# Side-chain changes in a minibinder against a SnoaL-like protein

The target was a SnoaL-like domain-containing protein from Dothideomycetes.

Target sequence: MSNINPLDILAIKNVVSRYCQALDTKDFDMLEKVFVPDVDADYPFNSSMNNVKEVASAIKKRLGPVRTHHNLTTQTITFRSDAQTARVVTYFHGIHFGQGPHEGKMLSAFGKYVDNMVMLEAKDGDFEGVRGASGVWRIKDRTVTFTQRIGDENIMKEH

Starting minibinder: PDYDNPYSDEGFDARNEAIRLRIRLRRAAIEALGISPDDEAAQEALHRLDPEELYRVLREARRRQ

This is the structural model for those sequences.
Amino acid sequence: MSNINPLDILAIKNVVSRYCQALDTKDFDMLEKVFVPDVDADYPFNSSMNNVKEVASAIKKRLGPVRTHHNLTTQTITFRSDAQTARVVTYFHGIHFGQGPHEGKMLSAFGKYVDNMVMLEAKDGDFEGVRGASGVWRIKDRTVTFTQRIGDENIMKEH
Amino acid sequence: PDYDNPYSDEGFDARNEAIRLRIRLRRAAIEALGISPDDEAAQEALHRLDPEELYRVLREARRRQ
Repeated sequence: MSNINPLDILAIKNVVSRYCQALDTKDFDMLEKVFVPDVDADYPFNSSMNNVKEVASAIKKRLGPVRTHHNLTTQTITFRSDAQTARVVTYFHGIHFGQGPHEGKMLSAFGKYVDNMVMLEAKDGDFEGVRGASGVWRIKDRTVTFTQRIGDENIMKEH
Repeated sequence: PDYDNPYSDEGFDARNEAIRLRIRLRRAAIEALGISPDDEAAQEALHRLDPEELYRVLREARRRQ
């Protein structure tokens, strides 16, 4: 039986949430604390991202025209027996608000993140606020799937 | 090995490899079709395809090269 440290569950949840915080505050440098540097990311709008800098650049460009608020909901976390890797499935609702010429318009994206996550050694004893965790967690592979998109897609266009 | 059990190491690993294979298939299809990274509509259309459809698209695109 694997010896799962419950604080690693909290650390994982914080990493997935930090992704949404980065997007909603447009602090894309925070994504360095979400993904491994050589992440493989497969998004509906861009399936060809293979490092964190490409992910940050693509999302910055896509979200530039809008303000966002992401809700994370249903989640499952499955640890491999080594307790150092996990599959994390998280459902989301990404609310997008138009700006400028699109003020008052909205777009909701419903979907899920399917994340293969790995535990890394905590550098200099920094557990990113989750004292007692076994390490620092990062997303190594991510697939994003939309289940439904409702609203005005034109708000996502440059203006 | 119990590849059908998602809670076994074998089932866990098999599902991870399936995810990575699907990513590779999408990337290969994008390259073969010459889809621009900036063509979000074409990317999203391809992203909706299941693995069988992706394989068919890739095979057809490679035949035309």

All structures and outcomes below were computed, with designs judged at their predicted interfaces, and none was measured.

## The target's D40 to N50 segment

The first trial was R27Y, in binder helix 1. R27 formed a salt bridge with target D40, hydrogen-bonded to the backbone of A41, S47 and M49, and lay against S48. The mutant's predicted binding was diminished. Tyrosine kept only the S48 and M49 contacts, probably because a neutral ring cannot replace arginine's charge and multiple hydrogen-bond donors.

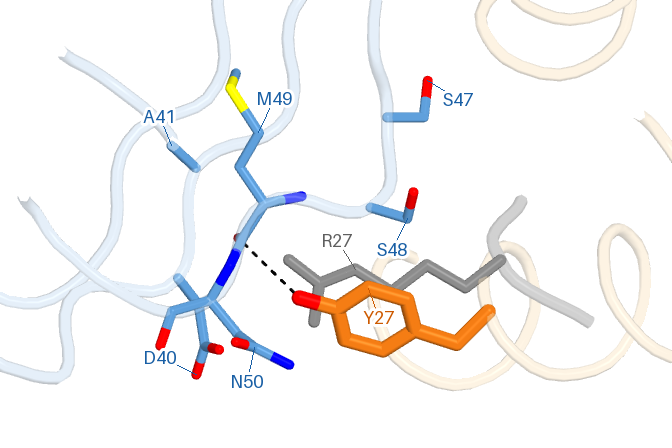
R27Y near target D40, A41 and S47 to N50, with the old side chain gray, the new one orange and target residues blue. Dashes in these pictures mark polar contacts in a single prediction; the description keeps to bonds found in a majority of the models.

Q43S shortened a helix 2 residue that rested on target F45 and hydrogen-bonded to the S47 backbone. The variant's predicted affinity seemed about the same as that of the current lead, still the starting design. Serine touched F45 and bonded to the P44 backbone instead, apparently an even trade. It was not retained.

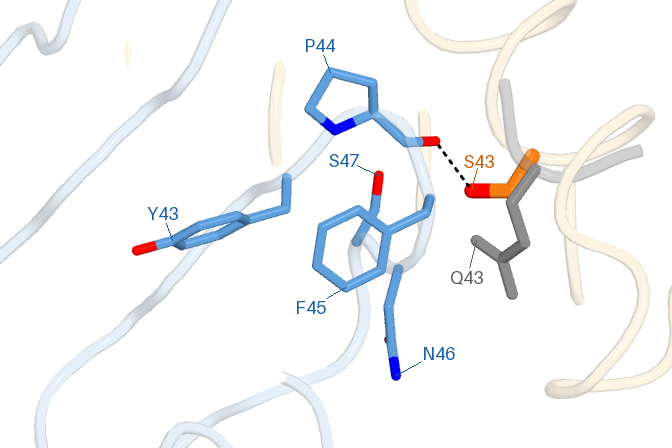
Q43S beside target Y43 to S47.

E44A trimmed the next binder residue, which paired with target R62, packed against P44 and shared a backbone hydrogen bond with it. According to the model, this likely had little effect on binding. Only the backbone bond remained, suggesting that the glutamate side chain contributed little. The lead was unchanged.

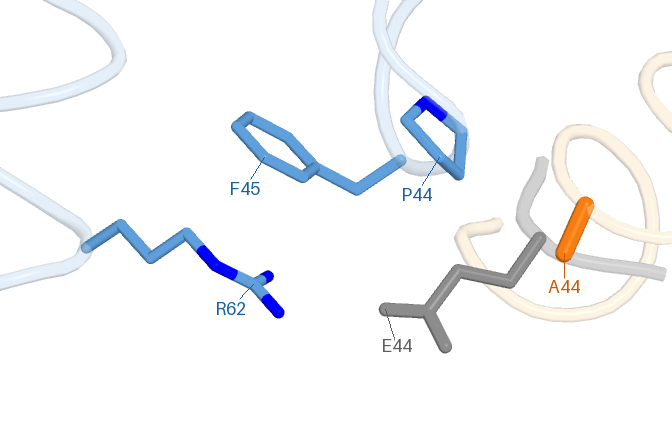
E44A with target P44, F45 and R62.

## Along binder helix 1

R15Y replaced an arginine that only grazed target R87. Placed in the current lead, it left predicted binding about where it was and was not kept. The ring packed against R87, but small packing losses at binder F12 and R26 may have offset this.

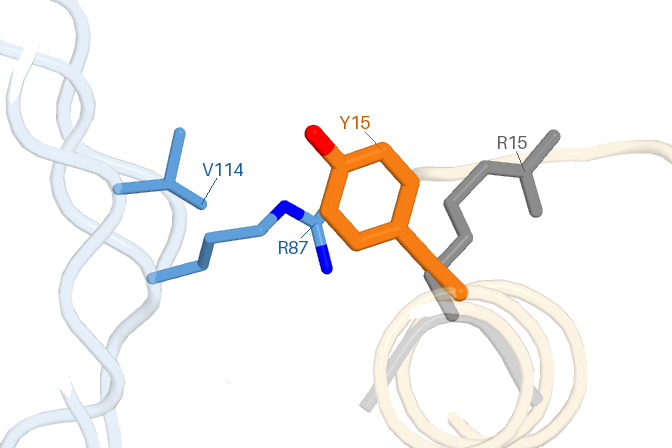
R15Y near target R87 and V114.

D13N/R27M neutralized two binder residues, the salt-bridge partners of target R80 and D40 respectively. Predicted binding was greatly diminished, and the model could not place the mutant with confidence. Losing both ion pairs and R27's hydrogen bonds was a plausible cause, though the two changes could not be separated.

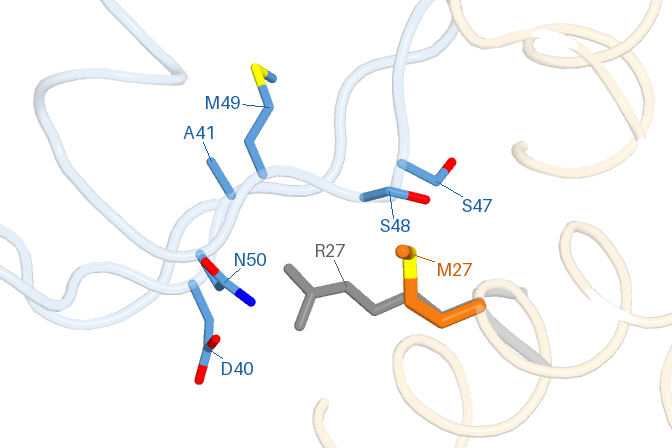
R27M, with the variant laid onto the earlier design's pose, near target D40, A41 and S47 to N50.

## Around target D42

Q43L/H47Q altered helix 2. Q43 contacted target F45 and S47, while H47 packed against P44 and hydrogen-bonded to D42 and the V144 backbone. Compared with the current lead, the variant appeared to have higher predicted affinity, and both changes were carried forward. L43 lay against target N46, and Q47 kept histidine's contacts while adding a bond to the D42 backbone. Binder R22 and R26 gained polar contacts, although R27 and D38 lost some. A closer fit around D42 may explain the gain, but neither change could be credited alone.

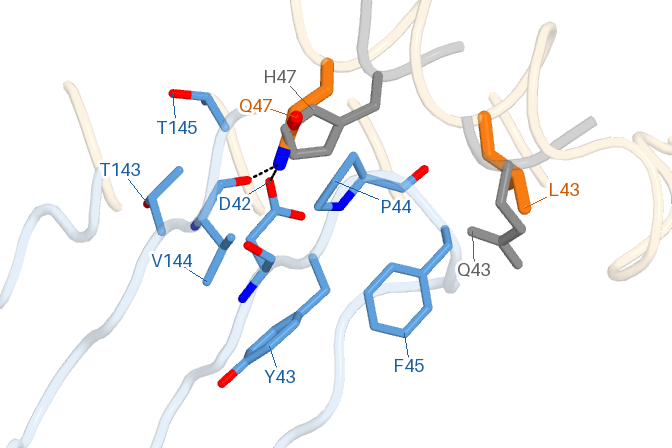
H47Q and Q43L with target D42 to F45 and T143 to T145.

R26K/E40D changed a charged residue in each helix. R26 packed against and salt-bridged target D42 and bonded to the Y43 and N46 backbone, while E40 touched F45 and paired with R62. The model indicated that the pair likely weakened binding. Lysine kept the polar contacts but not the packing, the shorter aspartate lost both partners, and binder E44 lost its hold on P44. Preserving charge was seemingly not enough when shape and reach changed.

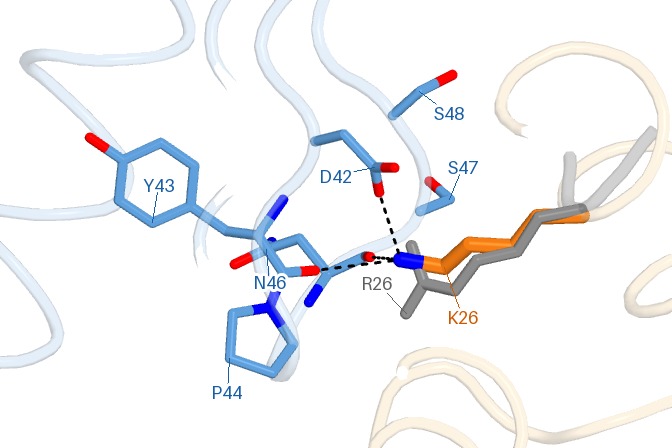
R26K near target D42, Y43, P44 and N46 to S48.

## The face bearing target R80 and R87

D9S changed a helix 1 aspartate that packed against target R80 and S81, salt-bridged R80, and hydrogen-bonded to both the side chain and backbone of S81. In the current lead, it shifted predicted binding very unfavorably. No reliable bound arrangement emerged, suggesting that a small neutral hydroxyl could not substitute for this anchoring carboxylate.

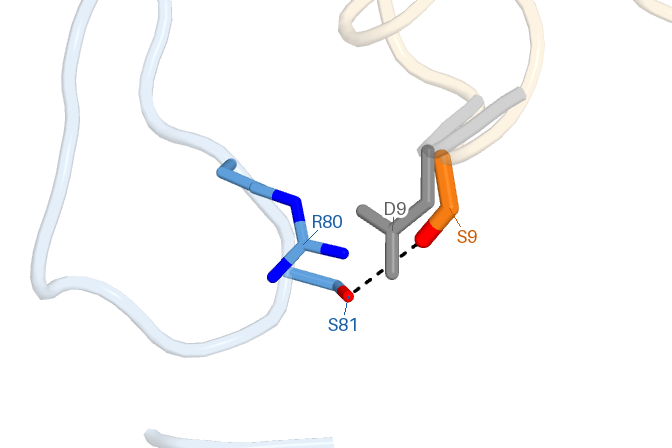
D9S with target R80 and S81.

In R15I/N16D, the binder gave up an arginine at the fringe of target R87 and an asparagine that hydrogen-bonded to R87 and N116. The mutant's predicted binding was enhanced, and it became the current lead. I15 packed against R87, whereas D16 kept only the N116 bond and sat near the like-charged D141. Less positive charge beside R87 may have helped. Packing alone seemed insufficient, since Y15 had packed there without benefit.

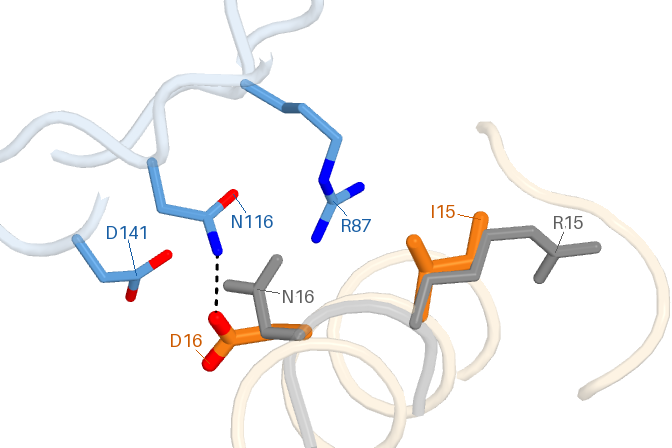
N16D and R15I near target R87, N116 and D141.

D9E lengthened the binder's partner for target R80 and S81 by one methylene. The variant's computed affinity appeared far lower than the current lead's. Glutamate kept the salt bridge and both hydrogen bonds, losing only its packing against R80, so the contacts did not explain so large a drop.

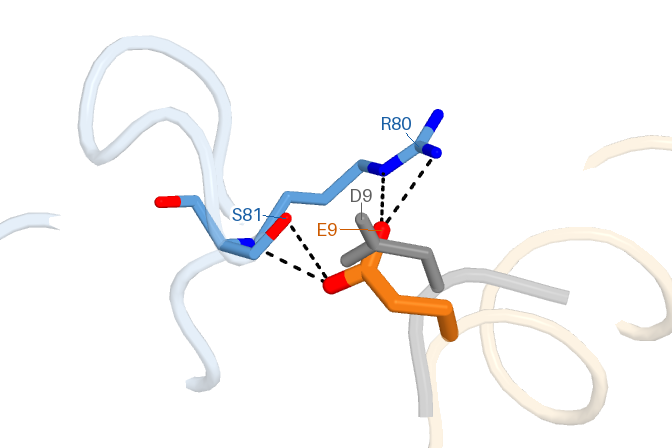
D9E with target R80 and S81.

D13E/I19T changed two helix 1 residues. D13 paired with target R80, and I19 lightly touched R87, V114, N116, D141 and T143. By the model's account, the pair likely diminished binding. E13 kept its salt bridge, but T19 brushed only D141 and T143. Binder D9 also lost R80, and F12 lost T78. Either change might have disturbed this patch.

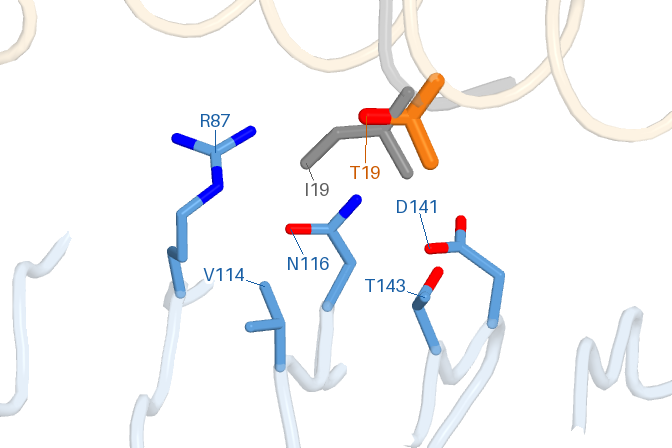
I19T near target R87, V114, N116, D141 and T143.

## The loop from target Y43 to S48

R26Q removed the binder charge that met target D42, at a position that also bonded to the Y43 and N46 backbone. Introduced into the current lead, it moved predicted binding sharply downward. Glutamine only skimmed D42 and S47, and binder L43 lost N46. A long, positive side chain was probably needed to hold the acid and the loop together.

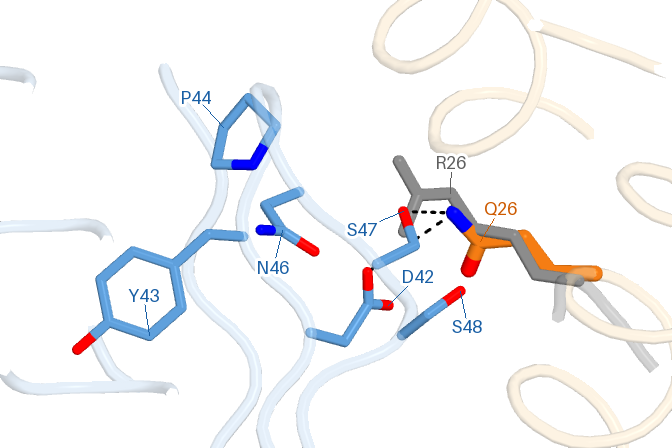
R26Q near target D42, Y43, P44 and N46 to S48.

I15L/Q47N combined two conservative changes. Binder I15 rested on target R87, while Q47 packed against P44 and bonded to D42's side chain and the backbone of D42 and V144. Predicted binding was reduced in this mutant. Leucine still met R87, but the shorter asparagine missed the D42 backbone. That loss may have mattered, although an effect of leucine could not be excluded.

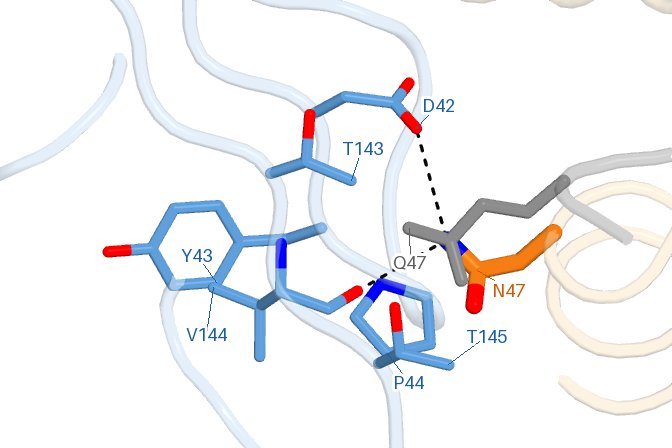
Q47N with target D42 to P44 and T143 to T145.

E44L replaced a binder glutamate that now contacted only target P44, through packing and a backbone hydrogen bond. The variant's modelled affinity seemed to match the current lead's, and it was not adopted. Leucine kept the backbone bond and packed against F45 instead. As with alanine, the main chain apparently supplied what mattered.

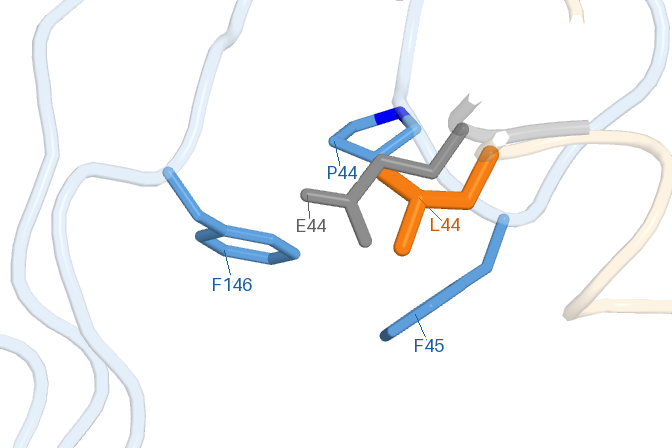
E44L with target P44, F45 and F146.

I30Y enlarged a helix 1 residue that made only a glancing contact with target S47. The model suggested that it likely weakened binding greatly. Tyrosine merely brushed S47 and S48. Binder R26 and L43 lost N46, and Q47 lost the D42 backbone, despite new contacts from R27 and L43. The ring may have unsettled the fit against the loop.

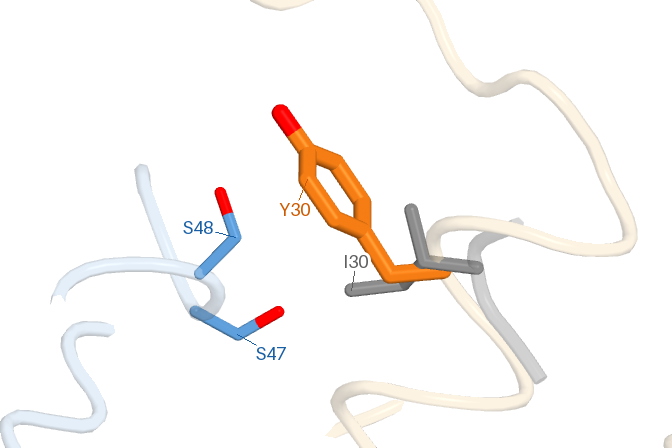
I30Y beside target S47 and S48.

## Charged partners across the interface

D9N/E40R replaced two binder acids, D9 at target R80 and S81, and E40 at F45 and R62. When placed in the current lead, the pair caused a large unfavorable shift in predicted binding. N9 kept the S81 hydrogen bonds without the salt bridge, and R40 still touched F45 but brought a positive charge near R62. Both were plausible electrostatic costs, and their shares were unknown.

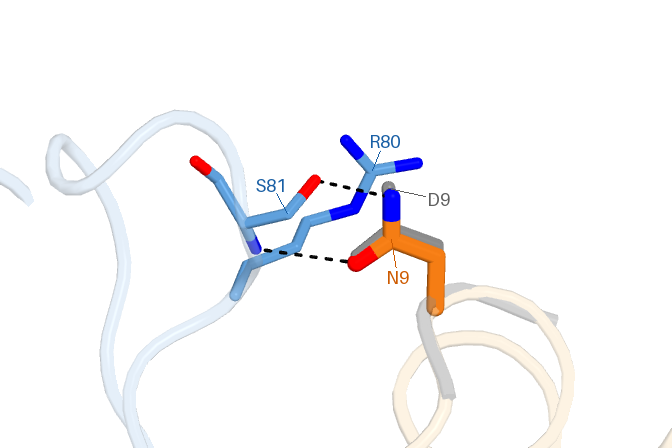
D9N with target R80 and S81.

I23R put a charge in helix 1 where isoleucine had simply packed against target D42. The mutant's predicted binding was enhanced, and the change was kept. Arginine packed against D40 and D42, formed salt bridges with D40 and D141, and hydrogen-bonded to T143 and the R142 backbone. Binder D16's close approach to D141 also disappeared. A long cation probably suited this acidic cluster better than a hydrocarbon.

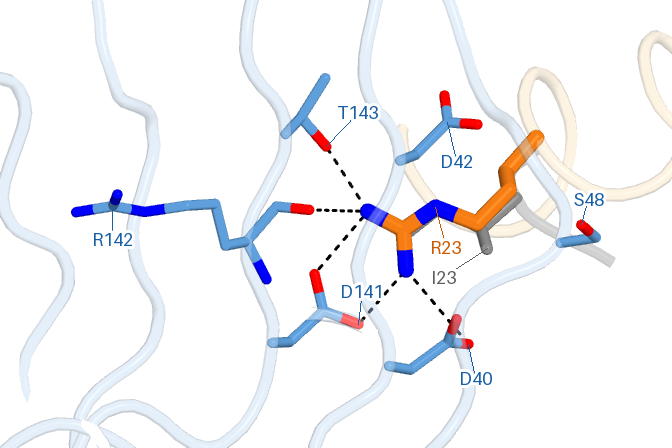
I23R among target D40, D42, S48 and D141 to T143.

## What the target wants

The best design carried R15I/N16D/I23R/Q43L/H47Q. It had a confidently modelled interface and was predicted to bind far better than the starting design.

Final minibinder: PDYDNPYSDEGFDAIDEAIRLRRRLRRAAIEALGISPDDEAALEALQRLDPEELYRVLREARRRQ

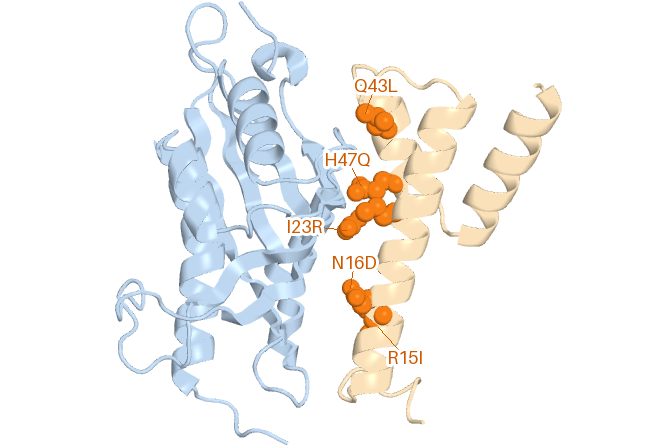
The whole final complex, with the target pale blue, the binder pale orange and side chains that differ from the start as orange spheres.

The predictions favored arginines at binder positions 23, 26 and 27, facing target D40, D42, D141 and the nearby backbone. Opposite target R80 and S81, they favored aspartate specifically at position 9, where even glutamate fared poorly. Binder D13 and E40 supplied acids for target R80 and R62, though neither was changed alone. Binder Y7 packed against target T78, and F12 against the patch from T78 to R87, but neither was varied.

The model also favored two pairs, each tested only as a unit: binder I15 with D16 near target R87 and N116, and binder L43 with Q47 near target F45, P44 and V144. Binder position 44 bonded through its backbone and tolerated both alanine and leucine. The predictions argued against neutralizing the binder's anchoring charges, altering the length of D9, or placing a bulky ring at position 30.